Shaping a minibinder for a CBS domain-containing protein

How can a small protein cover a greasy patch surrounded by positive charge? This site, on a CBS domain-containing protein from an unclassified Candidatus Bathyarchaeota archaeon, sets phenylalanine, leucine and methionine among lysines and arginines. Nonpolar groups favor burial, while charged groups need water or a polar partner.

The target sequence: MCPVKKEESTVSLKVDEVMIKEVITIDENATVKEAAEVMNKFEIGCLIAVRKGKAMGIITERDILKRVVAESKNAGKTKVKDVMSSPLVVVEPNMELEEAVKLMFQMKIKKLPVVDGKRLVGLITLTDIARFQPQMMKILKQLARRQTTPKSMKKVIDYYVV

The starting minibinder, 69 residues long: GPEEELADFLEEYVLPYFDLDDPEDREFMEELIMIFARADPRYFEGSEEELEAKARRMVERLRERQRRQ

This is the structural model for those sequences.
Amino acid sequence: MCPVKKEESTVSLKVDEVMIKEVITIDENATVKEAAEVMNKFEIGCLIAVRKGKAMGIITERDILKRVVAESKNAGKTKVKDVMSSPLVVVEPNMELEEAVKLMFQMKIKKLPVVDGKRLVGLITLTDIARFQPQMMKILKQLARRQTTPKSMKKVIDYYVV
Amino acid sequence: GPEEELADFLEEYVLPYFDLDDPEDREFMEELIMIFARADPRYFEGSEEELEAKARRMVERLRERQRRQ
Repeated sequence: MCPVKKEESTVSLKVDEVMIKEVITIDENATVKEAAEVMNKFEIGCLIAVRKGKAMGIITERDILKRVVAESKNAGKTKVKDVMSSPLVVVEPNMELEEAVKLMFQMKIKKLPVVDGKRLVGLITLTDIARFQPQMMKILKQLARRQTTPKSMKKVIDYYVV
Repeated sequence: GPEEELADFLEEYVLPYFDLDDPEDREFMEELIMIFARADPRYFEGSEEELEAKARRMVERLRERQRRQ
């Protein structure tokens, strides 16, 4: 009888190997109207809100729909900081990609700003990780194995808050 | 086939992170399925509208499987 083949640990990628380095930002004191204009100009659905270069929050098209349009607020008078998601959940560039994926699934977050110290250095997204689809599926299998018992809940990595 | 393989993978390795009775979790799962479908056409073939419909059906199938657990 042939021996059962074991899956070995794979070389892990780091967040900085997958992240987007040119992140589009908006001042947290800018208006929602200005944020929407930037999103439209760059054809993107998400901005990192900053104060003096520090990442403070994230604002998405969905945030604008839910917290401005649906609430009948004036986009020209509402500030980004008043509707953005804060405190910001972030990761570091040297974090293992597996840990970032676990955090995304546990927190139901598709986009994570990458900070080095207090400085925004990138953005990692589930879409970008999925371009490494064989790697992503392997990561998810490894996470399930490490939690090993068939329990209703799995322990995940500690997340980072700015 | 490939579609069923994705559903089985999601059920075993991904679904434990979700409660698909929660509308936000259903939306996340649907978007995740679309991400897989766009990255590897083996799972679904078709127009964007057809892929969206298949993703919604797969979310409902996963929701039903989760309720039986």

All structures and outcomes here are computed, not measured, so real binding may differ.

The binder faces the target with its first two helices and the loop between them. Each mutant is made from, and compared with, the best design so far, called the baseline.

What happens when F9W and I35W put a tryptophan on each facing helix?

Result: The mutant is expected to be a much weaker binder. In the baseline, Phe9 rests against target Met137, Leu140 and Lys141, and Ile35 against target Leu126. The mutant cannot be placed reliably, perhaps because one or both rings are too bulky.

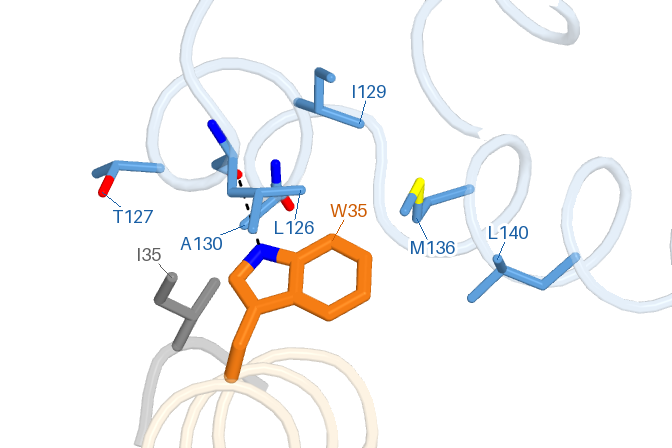
I35W near target Leu126 and Ala130, with the old side chain gray, the new one orange and target residues blue. Dashes in these pictures mark polar contacts in a single prediction; some don't hold up in repeat predictions, and the text doesn't count them.

What about E31A with D40H, removing two acids?

Result: The pair is predicted to weaken binding. Binder Glu31 normally forms a salt bridge with target Lys110, while loop residue Asp40 only grazes target Gln133. No dependable arrangement emerges, plausibly because the charge pair is lost.

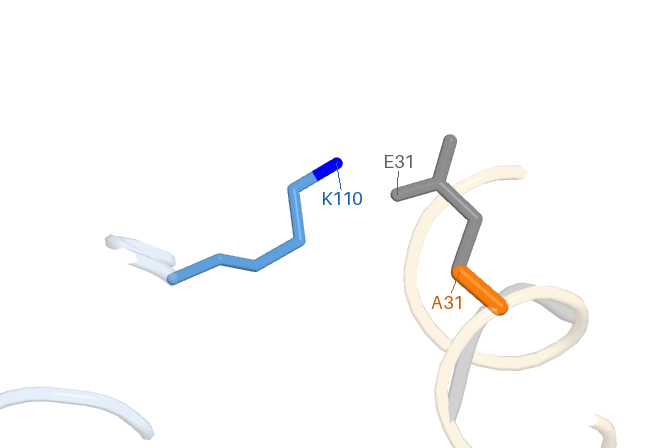
E31A beside target Lys110, overlaid on the baseline pose.

How do F28V and A39Y, both in the second helix, fare?

Result: They are predicted to impair binding severely. Binder Phe28 lies across target Lys108, Ile109, Lys110 and Leu126, whereas Ala39 just brushes target Ala130 and Gln133. Valine probably cannot span the ring's surface, though the uncertain complex leaves crowding by tyrosine possible too.

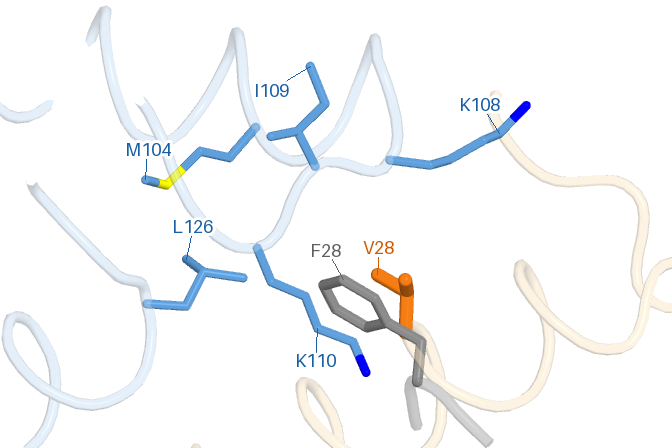
F28V with target Lys108, Ile109, Lys110 and Leu126.

What do I35L and Q66R do?

Result: Predicted binding is about unchanged, and the baseline stays. Binder Leu35 keeps target Leu126 and adds Thr127 and Ala130, but binder Phe28 loses target Ile109, which may offset the gain. Position 66, in the third helix, has no lasting contact either way.

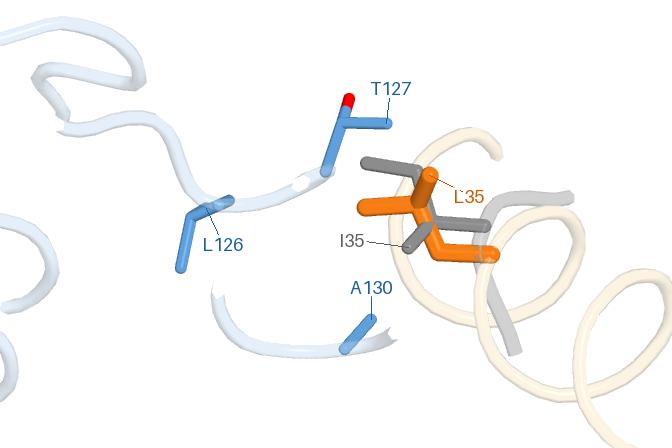
I35L with target Leu126, Thr127 and Ala130.

What if Y13A and F18E replace two aromatic rings?

Result: This mutant is expected to be a weaker binder. In the baseline, Tyr13 covers target Lys141 and Ala144, and loop residue Phe18 leans on target Lys108. Rings can shelter a lysine's hydrocarbon stem, and losing that may explain why the mutant has no clear placement.

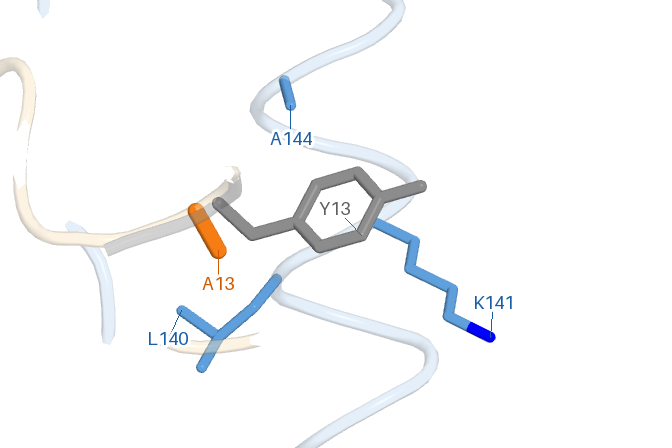
Y13A with target Leu140, Lys141 and Ala144, overlaid on the baseline pose.

And if V14F and D40Y add two rings?

Result: The additions are predicted to impair binding. Binder Val14, in the first helix, touches target Phe105, while Asp40 hardly reaches target Gln133. Either ring might crowd the interface, but the modelled complex is too uncertain to tell.

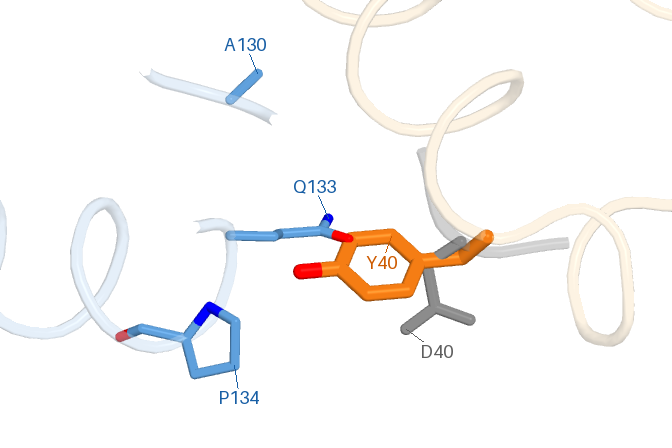
D40Y with target Ala130, Gln133 and Pro134, overlaid on the baseline pose.

What follows from L32R with D40S?

Result: Binding is predicted to weaken sharply, with no trustworthy fit. Binder Leu32 sits against target Phe105 and Leu126, where arginine would bring charge onto a nonpolar surface. That seems a likelier cause than the change at marginal Asp40.

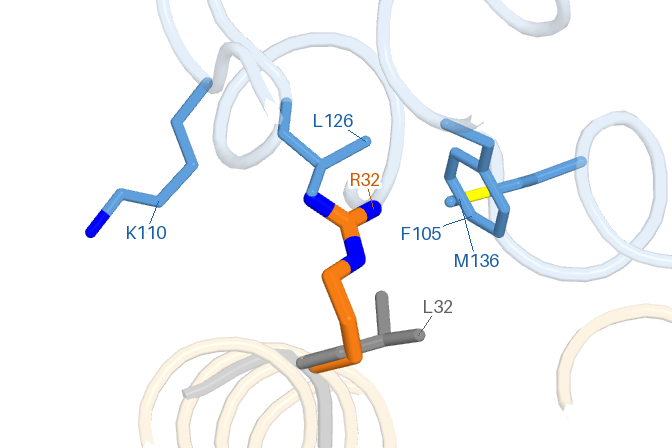
L32R with target Phe105 and Leu126, overlaid on the baseline pose.

How does the binder respond to D25Q and Y43M?

Result: It is expected to be a weaker binder, and its position becomes uncertain. Its Asp25 pairs with target Lys108, and its loop residue Tyr43 skims target Gln133 and Met137. Neutral glutamine cannot keep the salt bridge, which may be the cost.

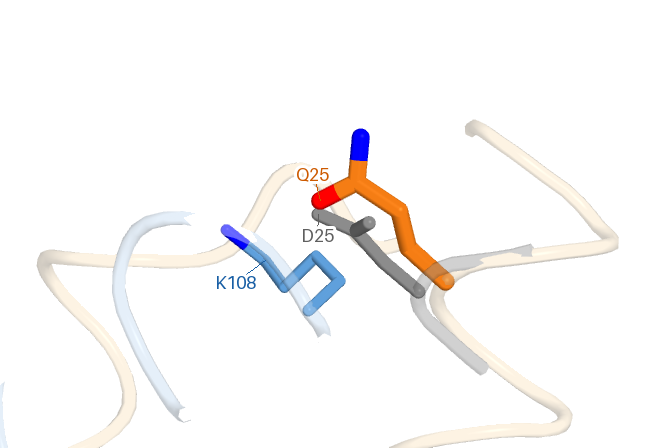
D25Q beside target Lys108.

What if E27R reverses a charge while F36V shrinks a side chain?

Result: Binding is predicted to stay much the same, so neither is kept. Binder Arg27 lies against target Arg62, like charges replacing a salt bridge. Phe36 packs against target Gln133 and Met137, whereas Val36 only grazes target Met136 and Met137. New contacts may compensate: binder Ala39 with target Ala130, and binder Tyr43 with target Met137.

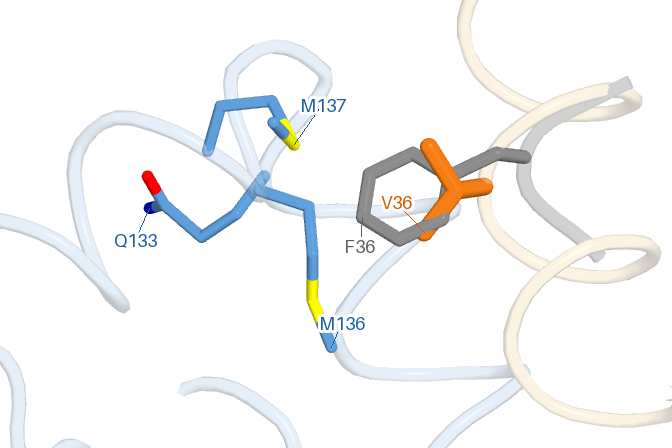
F36V with target Gln133, Met136 and Met137.

What does one extra carbon apiece do in V14L and D25E?

Result: Together they are predicted to weaken binding. The chemistry facing target Phe105 and Lys108 is preserved, yet no reliable complex forms, suggesting that length matters at one or both binder positions.

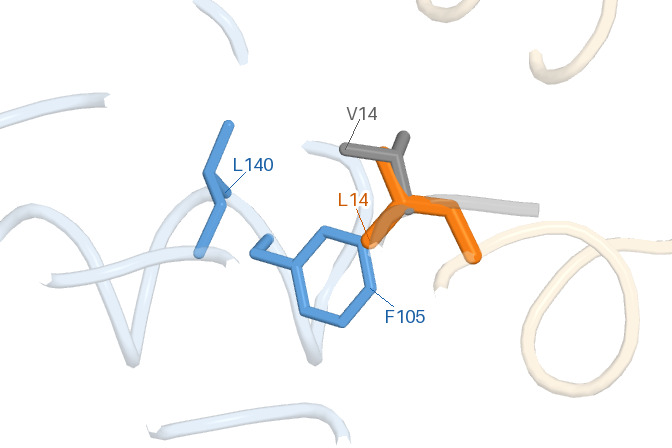
V14L with target Phe105 and Leu140.

How does V14Y fare alongside F18E?

Result: A much weaker binder is expected. The baseline's Val14 meets target Phe105 and its Phe18 meets target Lys108. The mutant has no settled placement, possibly from excess bulk at the first contact and lost cover at the second.

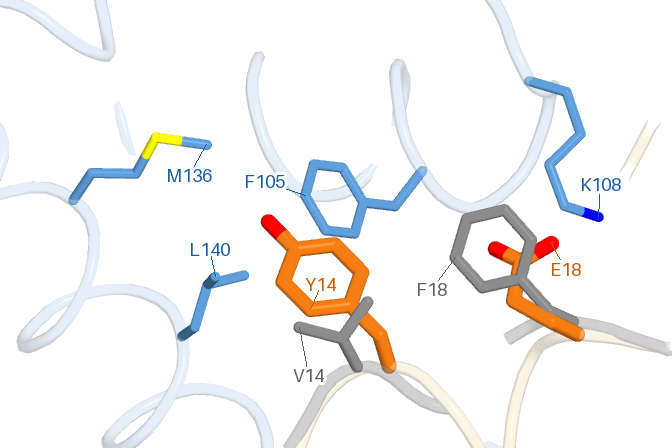
V14Y and F18E with target Phe105 and Lys108, overlaid on the baseline pose.

What about F18I with F28N?

Result: These substitutions are predicted to impair binding greatly. Both original rings touch target Lys108, and binder Phe28 also reaches target Ile109, Lys110 and Leu126. Small, polar asparagine probably replaces that surface poorly, although the new contacts cannot be determined.

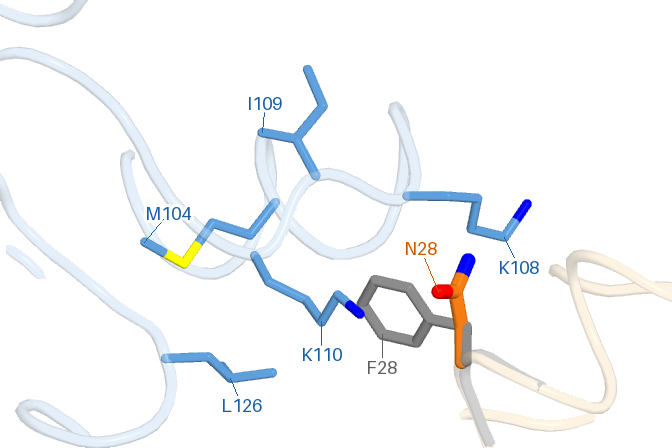
F28N with target Lys108, Ile109, Lys110 and Leu126, overlaid on the baseline pose.

What do A7E and P16S do in the first helix?

Result: They are predicted to improve binding, and both enter the baseline. Neither original residue holds a target contact, nor does Glu7. Binder Ser16, however, hydrogen bonds to target Gln147, and binder Val14 gains target Leu140. Removing proline may also relax the helix, but the two substitutions' effects cannot be separated.

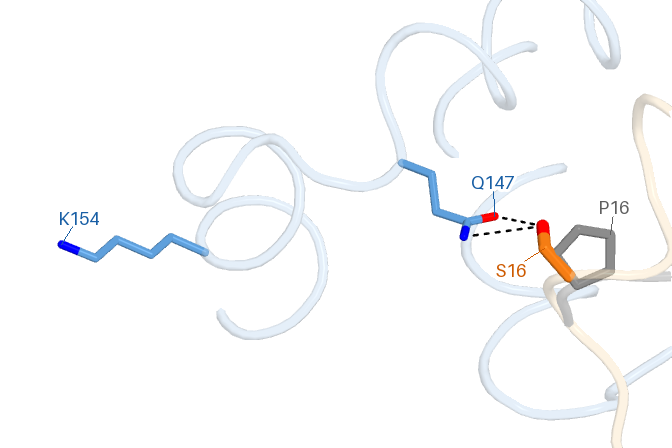
P16S with target Gln147 and Lys154.

What happens when F9E and F18D introduce two acids?

Result: Binding is predicted to weaken. Neither acid retains its ring's contacts, to target Met137, Leu140 and Lys141 or to target Lys108. The binder shifts: its Asp25 now packs against target Lys108, but its Val14 and Tyr17 leave target Phe105, and Val14 also loses target Leu140. Negative charge apparently cannot replace this packing.

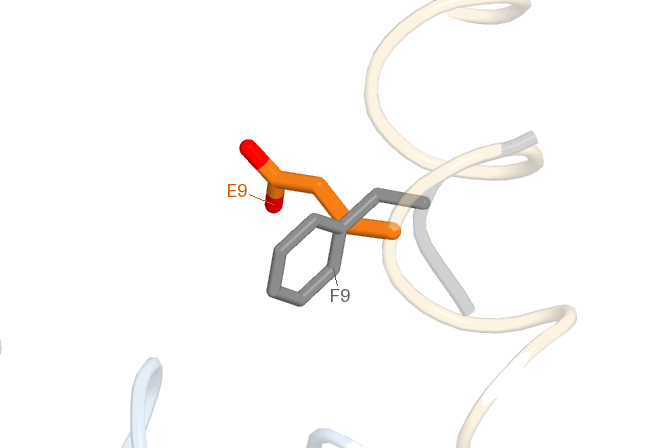
F9E, with the old binder overlaid on the new pose and no target residue near enough to draw.

How do V14W and S16N compare with the baseline?

Result: The mutant is expected to be a far weaker binder, with no credible placement. Tryptophan may overfill the space where binder Val14 meets target Phe105 and Leu140, and asparagine may miss serine's hydrogen bond to target Gln147.

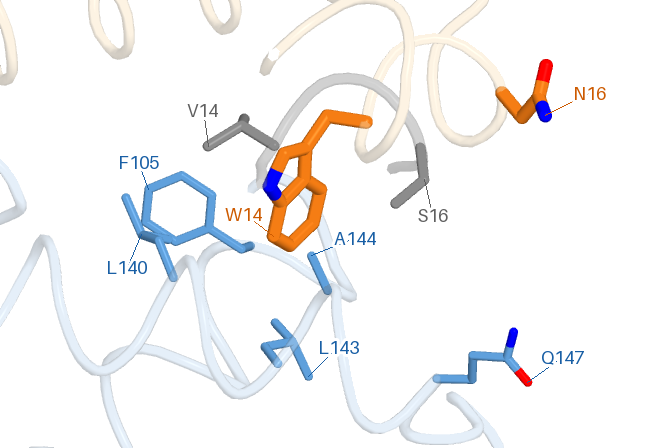
V14W and S16N with target Phe105, Leu140 and Gln147.

What if F9L and F36L trade two rings for leucines?

Result: The trade is predicted to strengthen binding and is carried forward. Binder Leu9 keeps target Leu140 while releasing Met137 and Lys141. Binder Leu36 keeps target Met136, exchanging Gln133 and Met137 for Leu140. Binder Tyr13 also gains target Leu140, and binder Tyr17 reaches target Lys102 and hydrogen bonds to the backbone of target Leu143. Smaller side chains may let the helices settle closer.

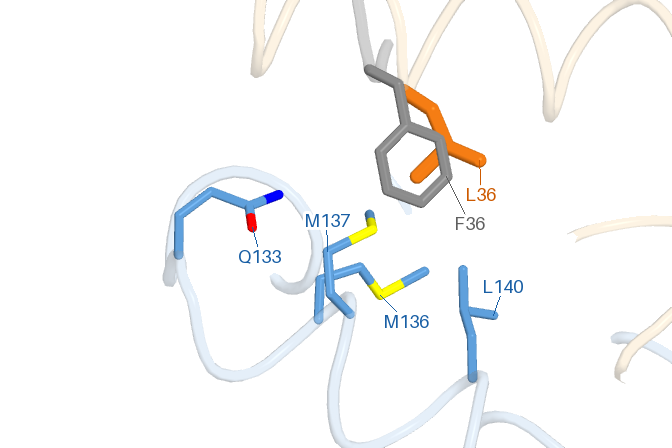
F36L with target Gln133, Met136, Met137 and Leu140.

What comes of P2A with D40N?

Result: This is expected to be a stronger binder, and it becomes the baseline. Binder position 2 has no stable contact before or after, and Asn40 merely brushes target Gln133, which Asp40 no longer reaches steadily. The contacts do not explain the gain.

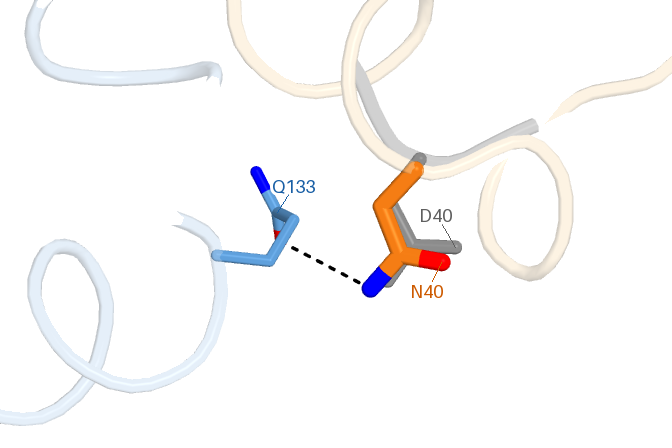
D40N beside target Gln133.

What is the effect of Y13W with E27I?

Result: Binding is predicted to weaken greatly. Binder Trp13 keeps target Leu140 and Ala144, swaps Lys141 for Phe105 and Leu143, and hydrogen bonds to the Leu140 backbone. Binder Ala39 gains target Gln133. However, Ile27 forfeits the salt bridge to target Arg62, and binder Glu31 loses packing against target Lys110. Since the E27R mutant also lacks that bridge, its loss alone is a doubtful explanation.

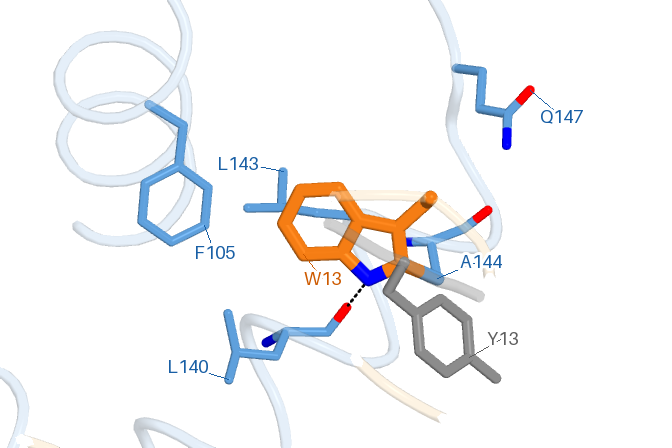
Y13W with target Phe105, Leu140, Leu143 and Ala144, the old binder overlaid on the new pose.

What do two arginines, L9R and F28R, bring?

Result: They are predicted to impair binding heavily, leaving no reliable complex. Binder Leu9 covers target Leu140, and binder Phe28 spans target Phe105, Lys108, Ile109, Lys110 and Leu126. Arginine probably suits neither the nonpolar surface nor the neighboring lysines.

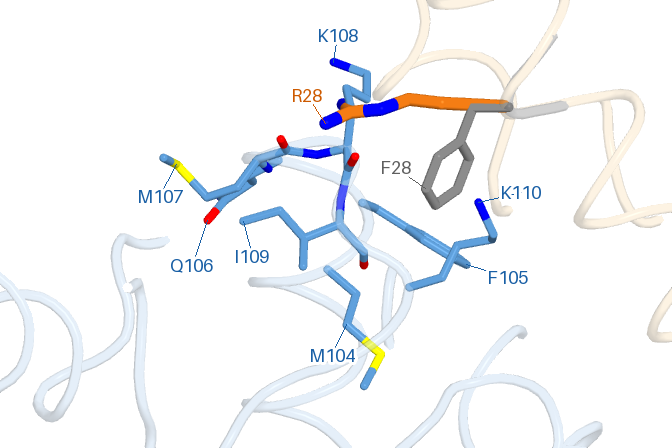
F28R with target Phe105, Lys108, Ile109 and Lys110, overlaid on the baseline pose.

The best design carries P2A, A7E, F9L, P16S, F36L and D40N. It is expected to be a much stronger binder than the start, and its interface is modelled with confidence.

Its sequence: GAEEELEDLLEEYVLSYFDLDDPEDREFMEELIMILARANPRYFEGSEEELEAKARRMVERLRERQRRQ

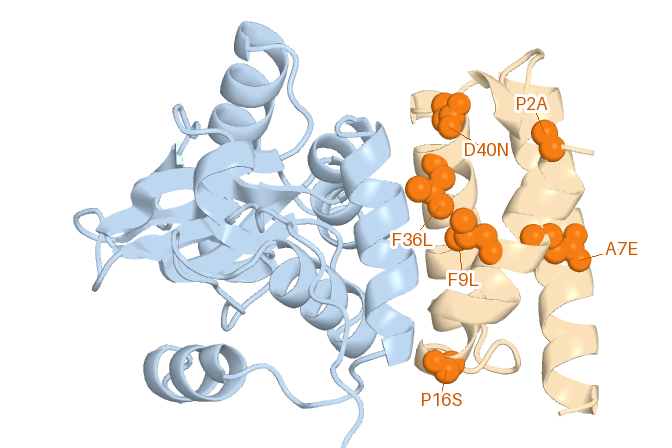
The final complex, with the target pale blue, the binder pale orange and side chains that differ from the start as orange spheres.

What, then, does this target want? The predictions favor a nonpolar center of moderate bulk, with binder Leu9, Val14, Leu32, Ile35 and Leu36 covering target Phe105, Leu126, Met136 and Leu140. Aromatic rings flank it: binder Tyr13 and Tyr17 toward target Leu140 and Leu143, and binder Phe18 and Phe28 over target Phe105 and Lys108. At the rim, binder Asp25, Glu31 and Glu27 pair with target Lys108, Lys110 and Arg62 respectively, the last pairing seemingly dispensable in at least one setting.

The predictions disfavor enlarging binder Val14, replacing Phe18 or Phe28, putting charge at positions 9 or 32, and removing the acids at 25 or 31. Because every mutant changes two residues, these preferences remain inferences, but they point to snug nonpolar packing with acids kept at the edge.